Tuning a minibinder against a hemerythrin-like protein

The binder covers a mostly helical surface on a hemerythrin-like domain-containing protein from Euryarchaeota. This patch mixes charged and nonpolar side chains, and takes in one helix face, the end of another helix with the loop that follows it, and a spot near the C-terminus. All structures and outcomes here are model predictions, so experiments might show something different.

Target sequence: MPQVLELIREDHDLIRALFDELESNPETRDVRCITLRRELPGHMHAEEVTLYAHLRDRVPEEIRRSLDEHNEVRATLARFERIPLRDGAWLPGLRELREDVEAHFTTEEQRVFALAEQHLSKDNLFGLTETFQREKEAAAQTAVM

Starting binder, 63 residues: MKKFARYFLSLVKRGASPSELVWIVGINLPFFLEDGREDGLTDEETIEELRDALREIQEMMRR

Here is the predicted structure of the unmutated complex.
Amino acid sequence: MPQVLELIREDHDLIRALFDELESNPETRDVRCITLRRELPGHMHAEEVTLYAHLRDRVPEEIRRSLDEHNEVRATLARFERIPLRDGAWLPGLRELREDVEAHFTTEEQRVFALAEQHLSKDNLFGLTETFQREKEAAAQTAVM
Amino acid sequence: MKKFARYFLSLVKRGASPSELVWIVGINLPFFLEDGREDGLTDEETIEELRDALREIQEMMRR
């Protein structure tokens, strides 16, 4: 049964694969960096306006922590984006970003998903699926303009 | 100058937007300038060629 949590997990796996490609394939780094720069912020935004918005009043301390993690990822991404692709600091920068992203994804999958299932109805979770996809697409469209 | 335009076109074919091309130029500008010097260009001339290439690609995308 599709749920917004399955979509979020699928996005996590796609972003994990994107990091794998960035680390292993210099020939596509320019294109894959463009993809990461678009997809990672769009993913986080979609979570904030759907899942997090509906959980905020139920588990405010956990959502505050998740938002702090998103802001840390945004800060690390902003620093990483300033490193030239051919610079020797680029791979270490990528690995720092990957570490932050993976720690956040793991915490979200282990803790926030369980809280969502405990505190949100099946109807609420079902209703977030289309909104999450729409918000991701809207964020990606703004980035390409 | 067709080298920069060919590179930018390859990125557009892979889905890059005009703003993403500008970002790529900005982050890698020192390396583009080095490439230009190897071709005998001043930095100002290389920047002009980059600008011309971006404009050419932008016009193609409007069609």
């Amino acid at each position: 049964m599709p749920q917004v949590l399955e979509l979020i997990r699928e996005d996590h796996d796609l972003i994990r694969a994107l990091f794998d490609e960035l680390e292993s394939n210099p020939e596509t780094r320019d294109v894959r960096c463009i993809t990461l720069r678009r997809e990672l912020p769009g993913h986080m935004h979609a979570e904030e306006v759907t899942l997090y918005a509906h959980l905020r009043d139920r588990v405010p301390e956990e959502i505050r922590r998740s938002l702090d993690e998103h802001n840390e990822v945004r800060a690390t991404l902003a620093r990483f984006e300033r490193i030239p692709l051919r610079d020797g600091a680029w791979l270490p920068g990528l690995r720092e970003l990957r570490e932050d992203v993976e720690a956040h994804f793991t915490t979200e999958e282990q803790r926030v998903f369980a809280l969502a299932e405990q505190h949100l109805s099946k109807d609420n979770l079902f209703g977030l699926t289309e909104t999450f996809q729409r918000e991701k697409e809207a964020a990606a469209q703004t980035a390409v303009m | 100058m067709k080298k920069f335009a060919r590179y930018f076109l390859s990125l557009v074919k892979r889905g890059a937007s005009p703003s993403e091309l500008v970002w790529i130029v900005g982050i890698n500008l020192p390396f583009f300038l080095e490439d230009g010097r190897e071709d005998g260009l001043t930095d100002e001339e290389t920047i002009e060629e980059l600008r011309d290439a971006l404009r050419e690609i932008q016009e193609m995308m409007r069609r």

At the start, Y7, L11 and R14 on the binder's first helix lie against target D30 and V31, and the following loop reaches target R38 and V144. The binder's second helix runs from target A143, past I34, R37 and R38, to the stretch from E81 to R86. Each design is made from the running best, initially this starting binder, and compared with it.

What does L11H/S17F do, in the binder's first helix and the loop after it?

Result: The predicted effect is strongly negative. Binder L11 had rested against target D30, while S17 touched target V144 and hydrogen-bonded to its backbone. The variant cannot be placed reliably on the target, so its contacts are unknown, and neither replacement can be blamed alone.

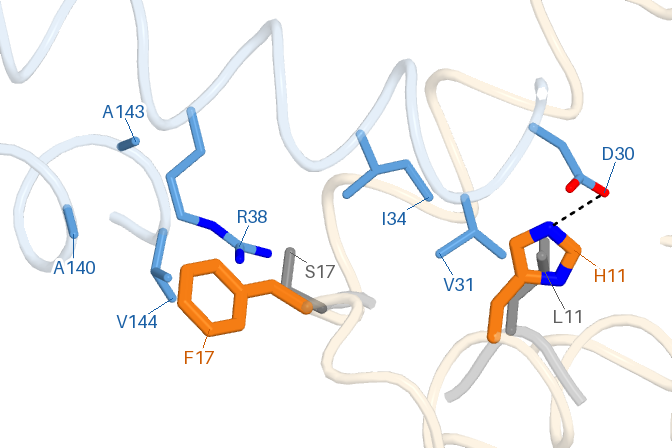
Binder replacements L11H/S17F near target D30, V31, R38 and V144, with old side chains in gray, new ones in orange and target residues in blue. Here and below, any dashes link polar atoms that lie close in one sampled model; the description keeps to bonds found in a majority of the models.

How does I27F, on the second helix, fare?

Result: Computed binding goes down sharply. Binder I27 had fitted against target R82 and I83, and with phenylalanine no dependable binding arrangement emerges. The rigid aromatic ring may be too bulky for this spot at the end of a target helix.

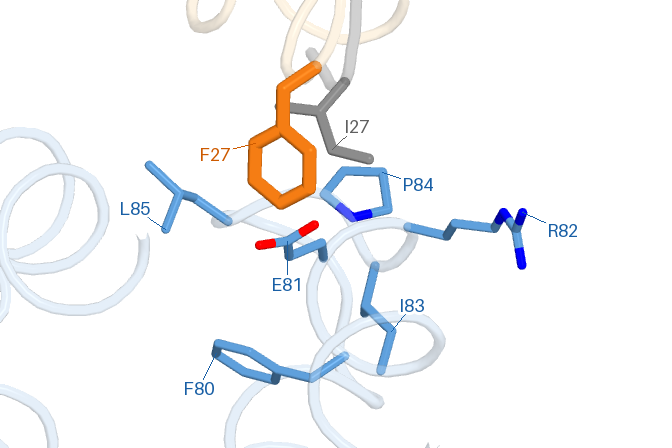
Binder replacement I27F beside target residues F80 to L85.

What follows from E20W/N28V, both on the second helix?

Result: The modelled interface deteriorates greatly. Binder E20 had touched target I34 and formed a salt bridge with R38, and binder N28 had hydrogen-bonded to the backbone of target L85. Tryptophan has no charge and valine no polar side-chain group, so either loss could matter, but the variant's placement is too uncertain to tell.

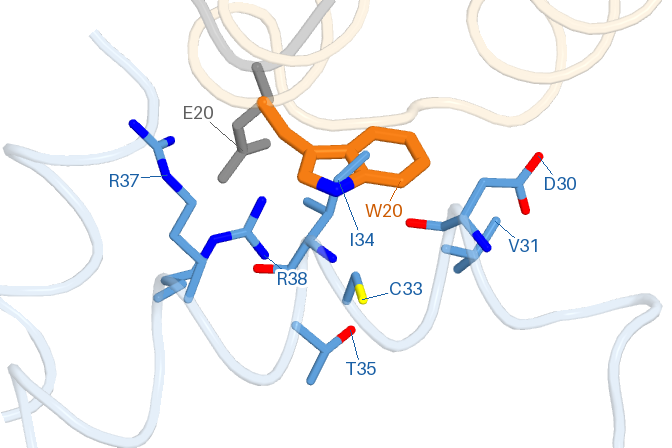
Binder replacement E20W, laid onto the earlier design's pose, near target I34, R37 and R38.

What happens with Y7S, on the first helix?

Result: Predicted affinity decreases. Binder Y7 had both leaned on target D30 and hydrogen-bonded to it. Serine keeps a hydroxyl but is probably too short to do the same job, although there is no trustworthy model of the new complex to confirm this.

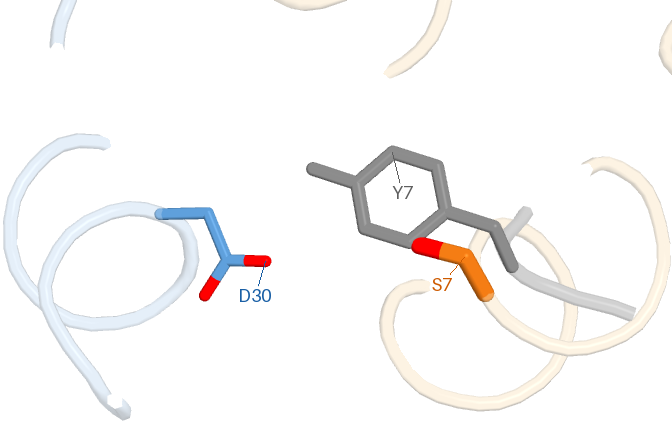
Binder replacement Y7S beside target D30.

How does L11F, one helical turn further along, compare?

Result: The modelled interaction gets much weaker. Leucine had lain against target D30, whereas the phenylalanine design finds no well-defined position. Both residues are hydrophobic, which suggests that size or shape matters here.

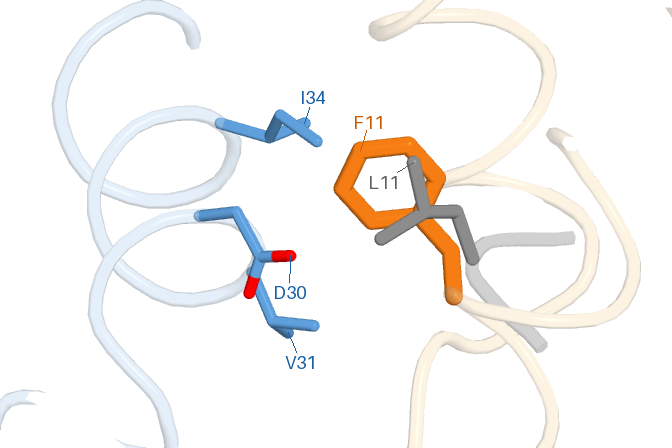
Binder replacement L11F near target D30, V31 and I34.

What does E20D, which shortens an acidic side chain on the second helix, do?

Result: Predicted affinity increases greatly, and this design becomes the running best. Binder D20 keeps glutamate's contact with target I34 and its salt bridge with R38, and adds a salt bridge with R37. The shorter side chain seems to hold the negative charge where both arginines can reach it. Elsewhere, binder W23 gains a hydrogen bond to the backbone of target E81 and binder I27 meets target L85, while the backbone of binder G15 loses its hydrogen bond to target R38.

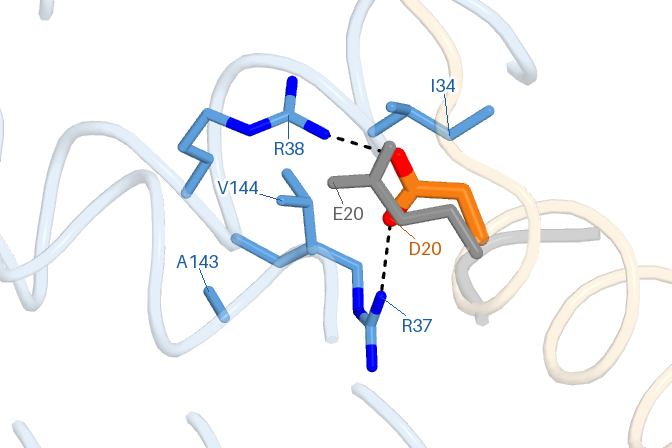
Binder replacement E20D with target I34, R37 and R38.

With D20 carried forward, what is the effect of R14E/S17L?

Result: The modelled interface improves, and both replacements join the running best. Binder position 14, at the end of the first helix, still touches target V31, and loop position 17 still touches target V144. Leucine may suit that valine better than serine does, and glutamate may suit an arginine-rich surface better than arginine does. The contact partners are unchanged, however, and do not show which replacement helps.

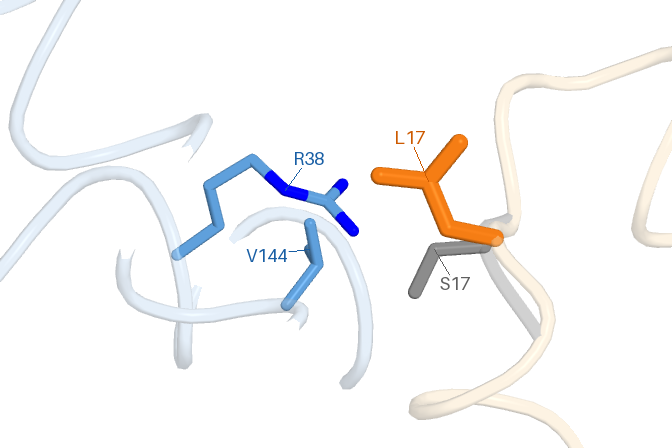
Binder replacement S17L near target R38 and V144.

What comes of G15E/D20V, in the loop and the second helix?

Result: There is a large negative predicted effect. Binder G15 had only grazed target R38, while D20 paired with target R37 and R38. Valine cannot form those salt bridges, and replacing glycine may also strain the loop. With no reliable placement for the variant, both explanations remain inferences.

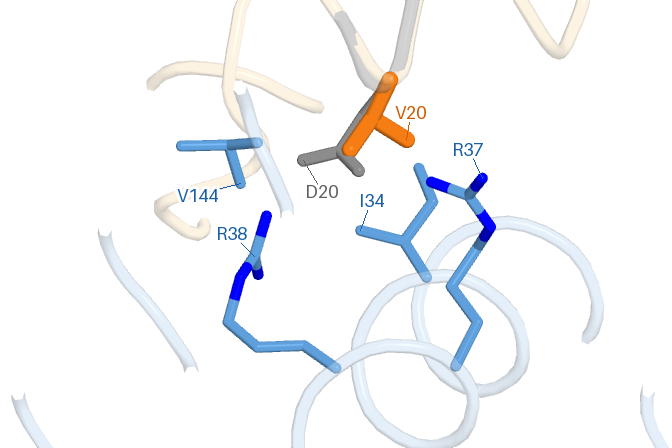
Binder replacement D20V, laid onto the earlier design's pose, with target I34, R37 and R38.

How does the first-helix pair L11I/E14L perform?

Result: Computed binding goes down steeply. Binder I11 touches target V31 where leucine had touched D30, and L14 stays on target V31 as glutamate did. Farther away, binder N28 no longer nestles against target L85. Isoleucine branches close to the backbone and may shift how the helix sits, but the lost negative charge at position 14 could also contribute.

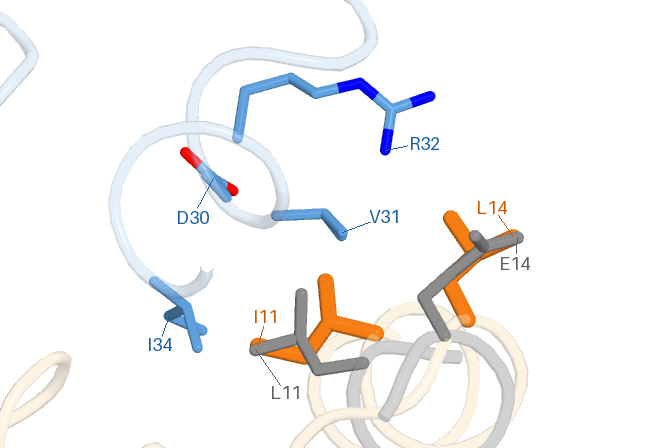
Binder replacements L11I/E14L near target D30, V31, R32 and I34.

What does I24V/F31P do on the second helix?

Result: The modelled interaction gets far weaker. Binder V24 keeps isoleucine's contact with target I34. Binder F31 had spread over target P84, R86 and D87, with a backbone hydrogen bond to R86, whereas proline merely touches R86. Other contacts rearrange: binder I27 gains target R82 and I83, for example, but binder N28 loses its hydrogen bond to target L85. Proline tends to distort helices and is the likelier cause, though it is not tested alone.

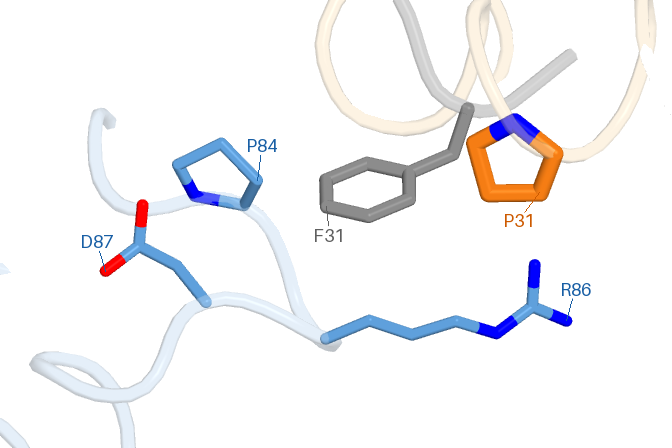
Binder replacement F31P beside target P84, R86 and D87.

What happens when D20N exchanges an acid for its amide?

Result: Predicted affinity decreases greatly. Binder N20 still touches target I34, but the salt bridges to R37 and R38 disappear. Packing is also lost between binder W23 and target E81, and between binder I27 and N28 and target L85. Because asparagine is nearly the same size as aspartate, this single replacement points to the importance of the negative charge.

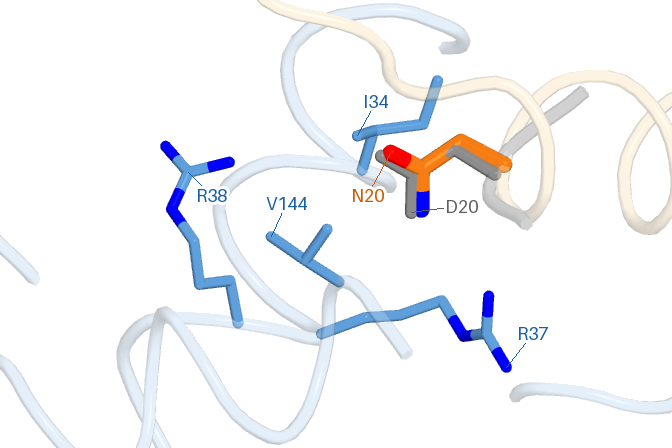
Binder replacement D20N with target I34, R37 and R38.

How does I27T/F31Y, which puts hydroxyl groups on the second helix, fare?

Result: Computed binding goes up, making this the running best. Where binder I27 had touched target L85, T27 lies against target R82 and hydrogen-bonds to the backbone of E81. Binder Y31 retains the contacts with target P84 and R86, including the backbone hydrogen bond, but not D87. Binder N28 gains contact with target P84, while binder I24 leaves target I34. Backbone carbonyls at a helix end often lack partners, so threonine's hydrogen bond is a plausible benefit, but its share cannot be separated from tyrosine's.

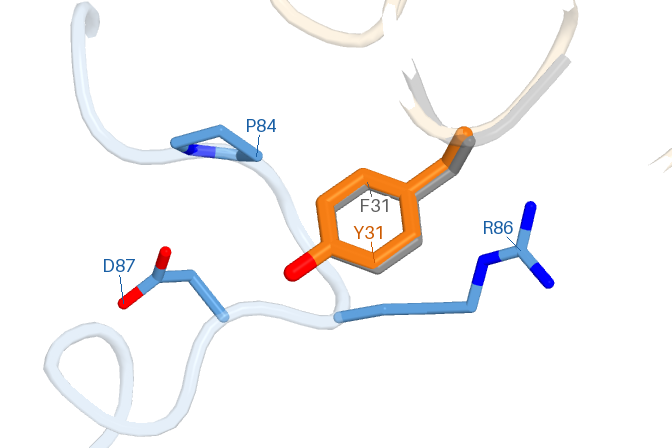
Binder replacement F31Y beside target P84, R86 and D87.

What follows from D20A/T27M, on the same helix?

Result: The modelled interface deteriorates severely. Alanine cannot reproduce the salt bridges from binder D20 to target R37 and R38, and methionine lacks the hydroxyl that T27 offers to target E81. The design has no convincing bound position, and either loss may be responsible.

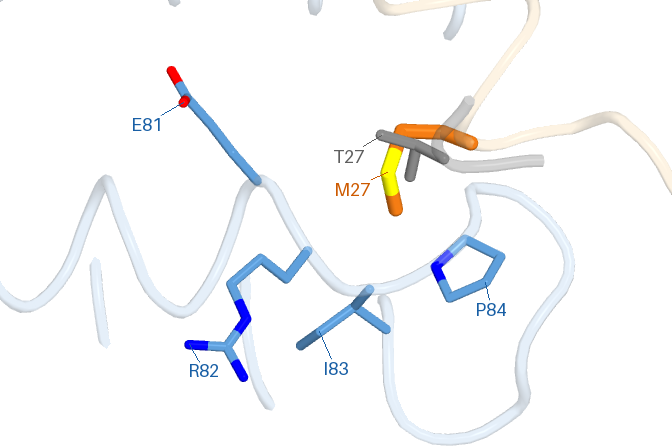
Binder replacement T27M near target E81, R82, I83 and P84.

What does L17T/R51K, in the loop and the third helix, do?

Result: Predicted affinity is about the same, and the running best stays. Binder T17 touches target V144 as leucine did, and neither arginine nor lysine at binder position 51 makes lasting contact with the target. Position 17 appears to accept a smaller, more polar side chain.

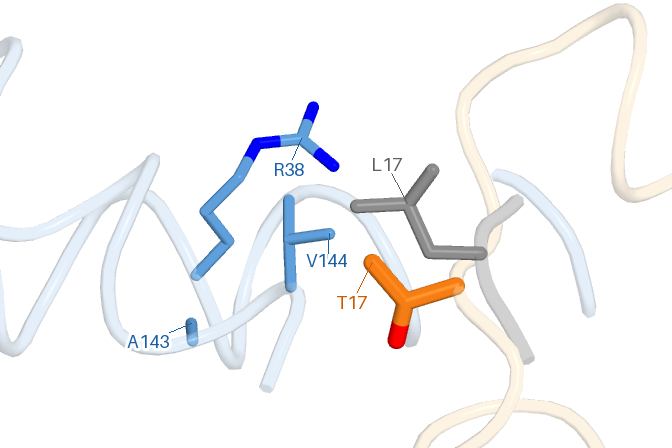
Binder replacement L17T near target R38, A143 and V144.

What is the effect of S19D, near the start of the second helix?

Result: Computed binding is essentially unchanged, so the replacement is not kept. Binder S19 had only brushed target R37, A143 and V144, while D19 rests on A143 and forms a salt bridge with target R38. The added contacts bring no evident gain, perhaps because binder D20 already pairs with that arginine.

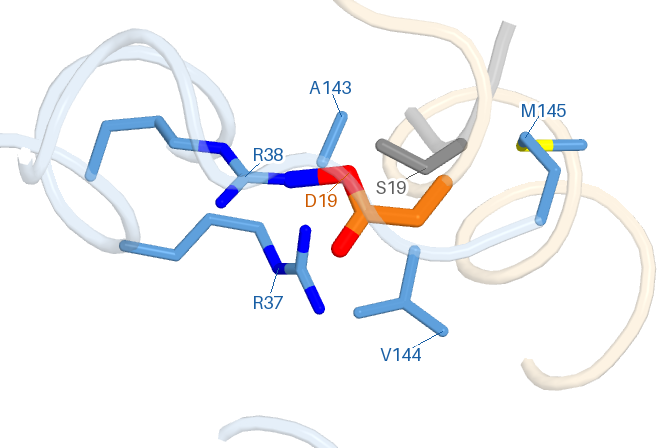
Binder replacement S19D with target R37, R38, A143 and V144.

How does S19E/T27Q, also on the second helix, compare?

Result: The predicted effect is negative. Binder E19 makes closer contact with target A143 than serine did, but Q27 only skims target E81, R82 and P84, without threonine's hydrogen bond to the E81 backbone. Glutamine may be too long to place its polar group there, although a cost from E19 cannot be excluded.

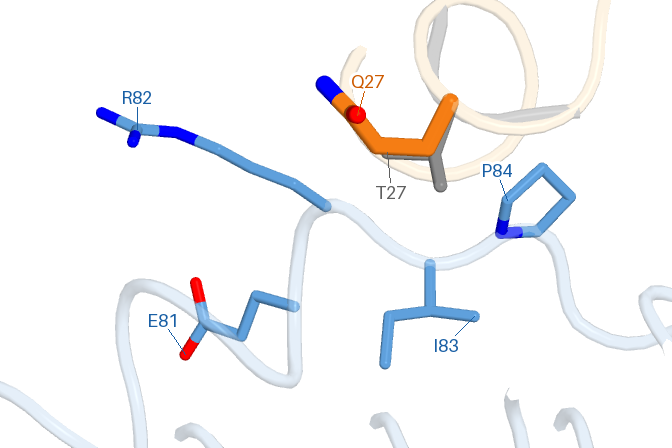
Binder replacement T27Q near target E81, R82, I83 and P84.

The best design overall carries R14E/S17L/E20D/I27T/F31Y. Its predicted binding is far better than that of the starting binder, and its interface is modelled with confidence.

Final binder: MKKFARYFLSLVKEGALPSDLVWIVGTNLPYFLEDGREDGLTDEETIEELRDALREIQEMMRR

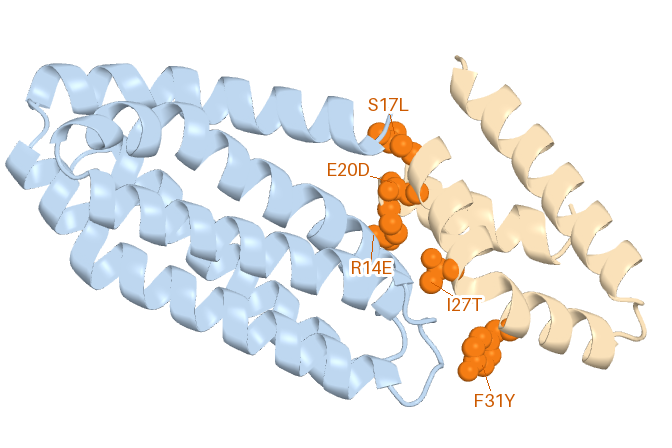
The whole final complex, with the target in pale blue, the binder in pale orange and the side chains that differ from the start as orange spheres.

Against this target, the predictions most clearly favor aspartate at binder position 20, a short acid that pairs with target R37 and R38. Along the same helix, binder W23 covers target I34 and R37 and hydrogen-bonds to the E81 backbone. A small hydroxyl-bearing residue at 27 and an aromatic one at 31 are favored together, meeting target E81, R82, P84 and R86. Binder N28 hydrogen-bonds to the backbone of target L85, and binder D35 pairs with target R86. The case for W23, N28 and D35 rests on their contacts, since none is replaced alone.

On the binder's first helix, the predictions favor keeping tyrosine at 7 and leucine at 11 against target D30. Glutamate at 14 and leucine at 17 are favored as a pair, with threonine apparently tolerated at 17, while an extra acid at 19 offers no computed gain. The clearest things to avoid are losing the charge at 20, placing phenylalanine at 11 or 27, and shrinking position 7 to serine. Paired replacements also argue, less directly, against proline at 31 and long side chains at 27.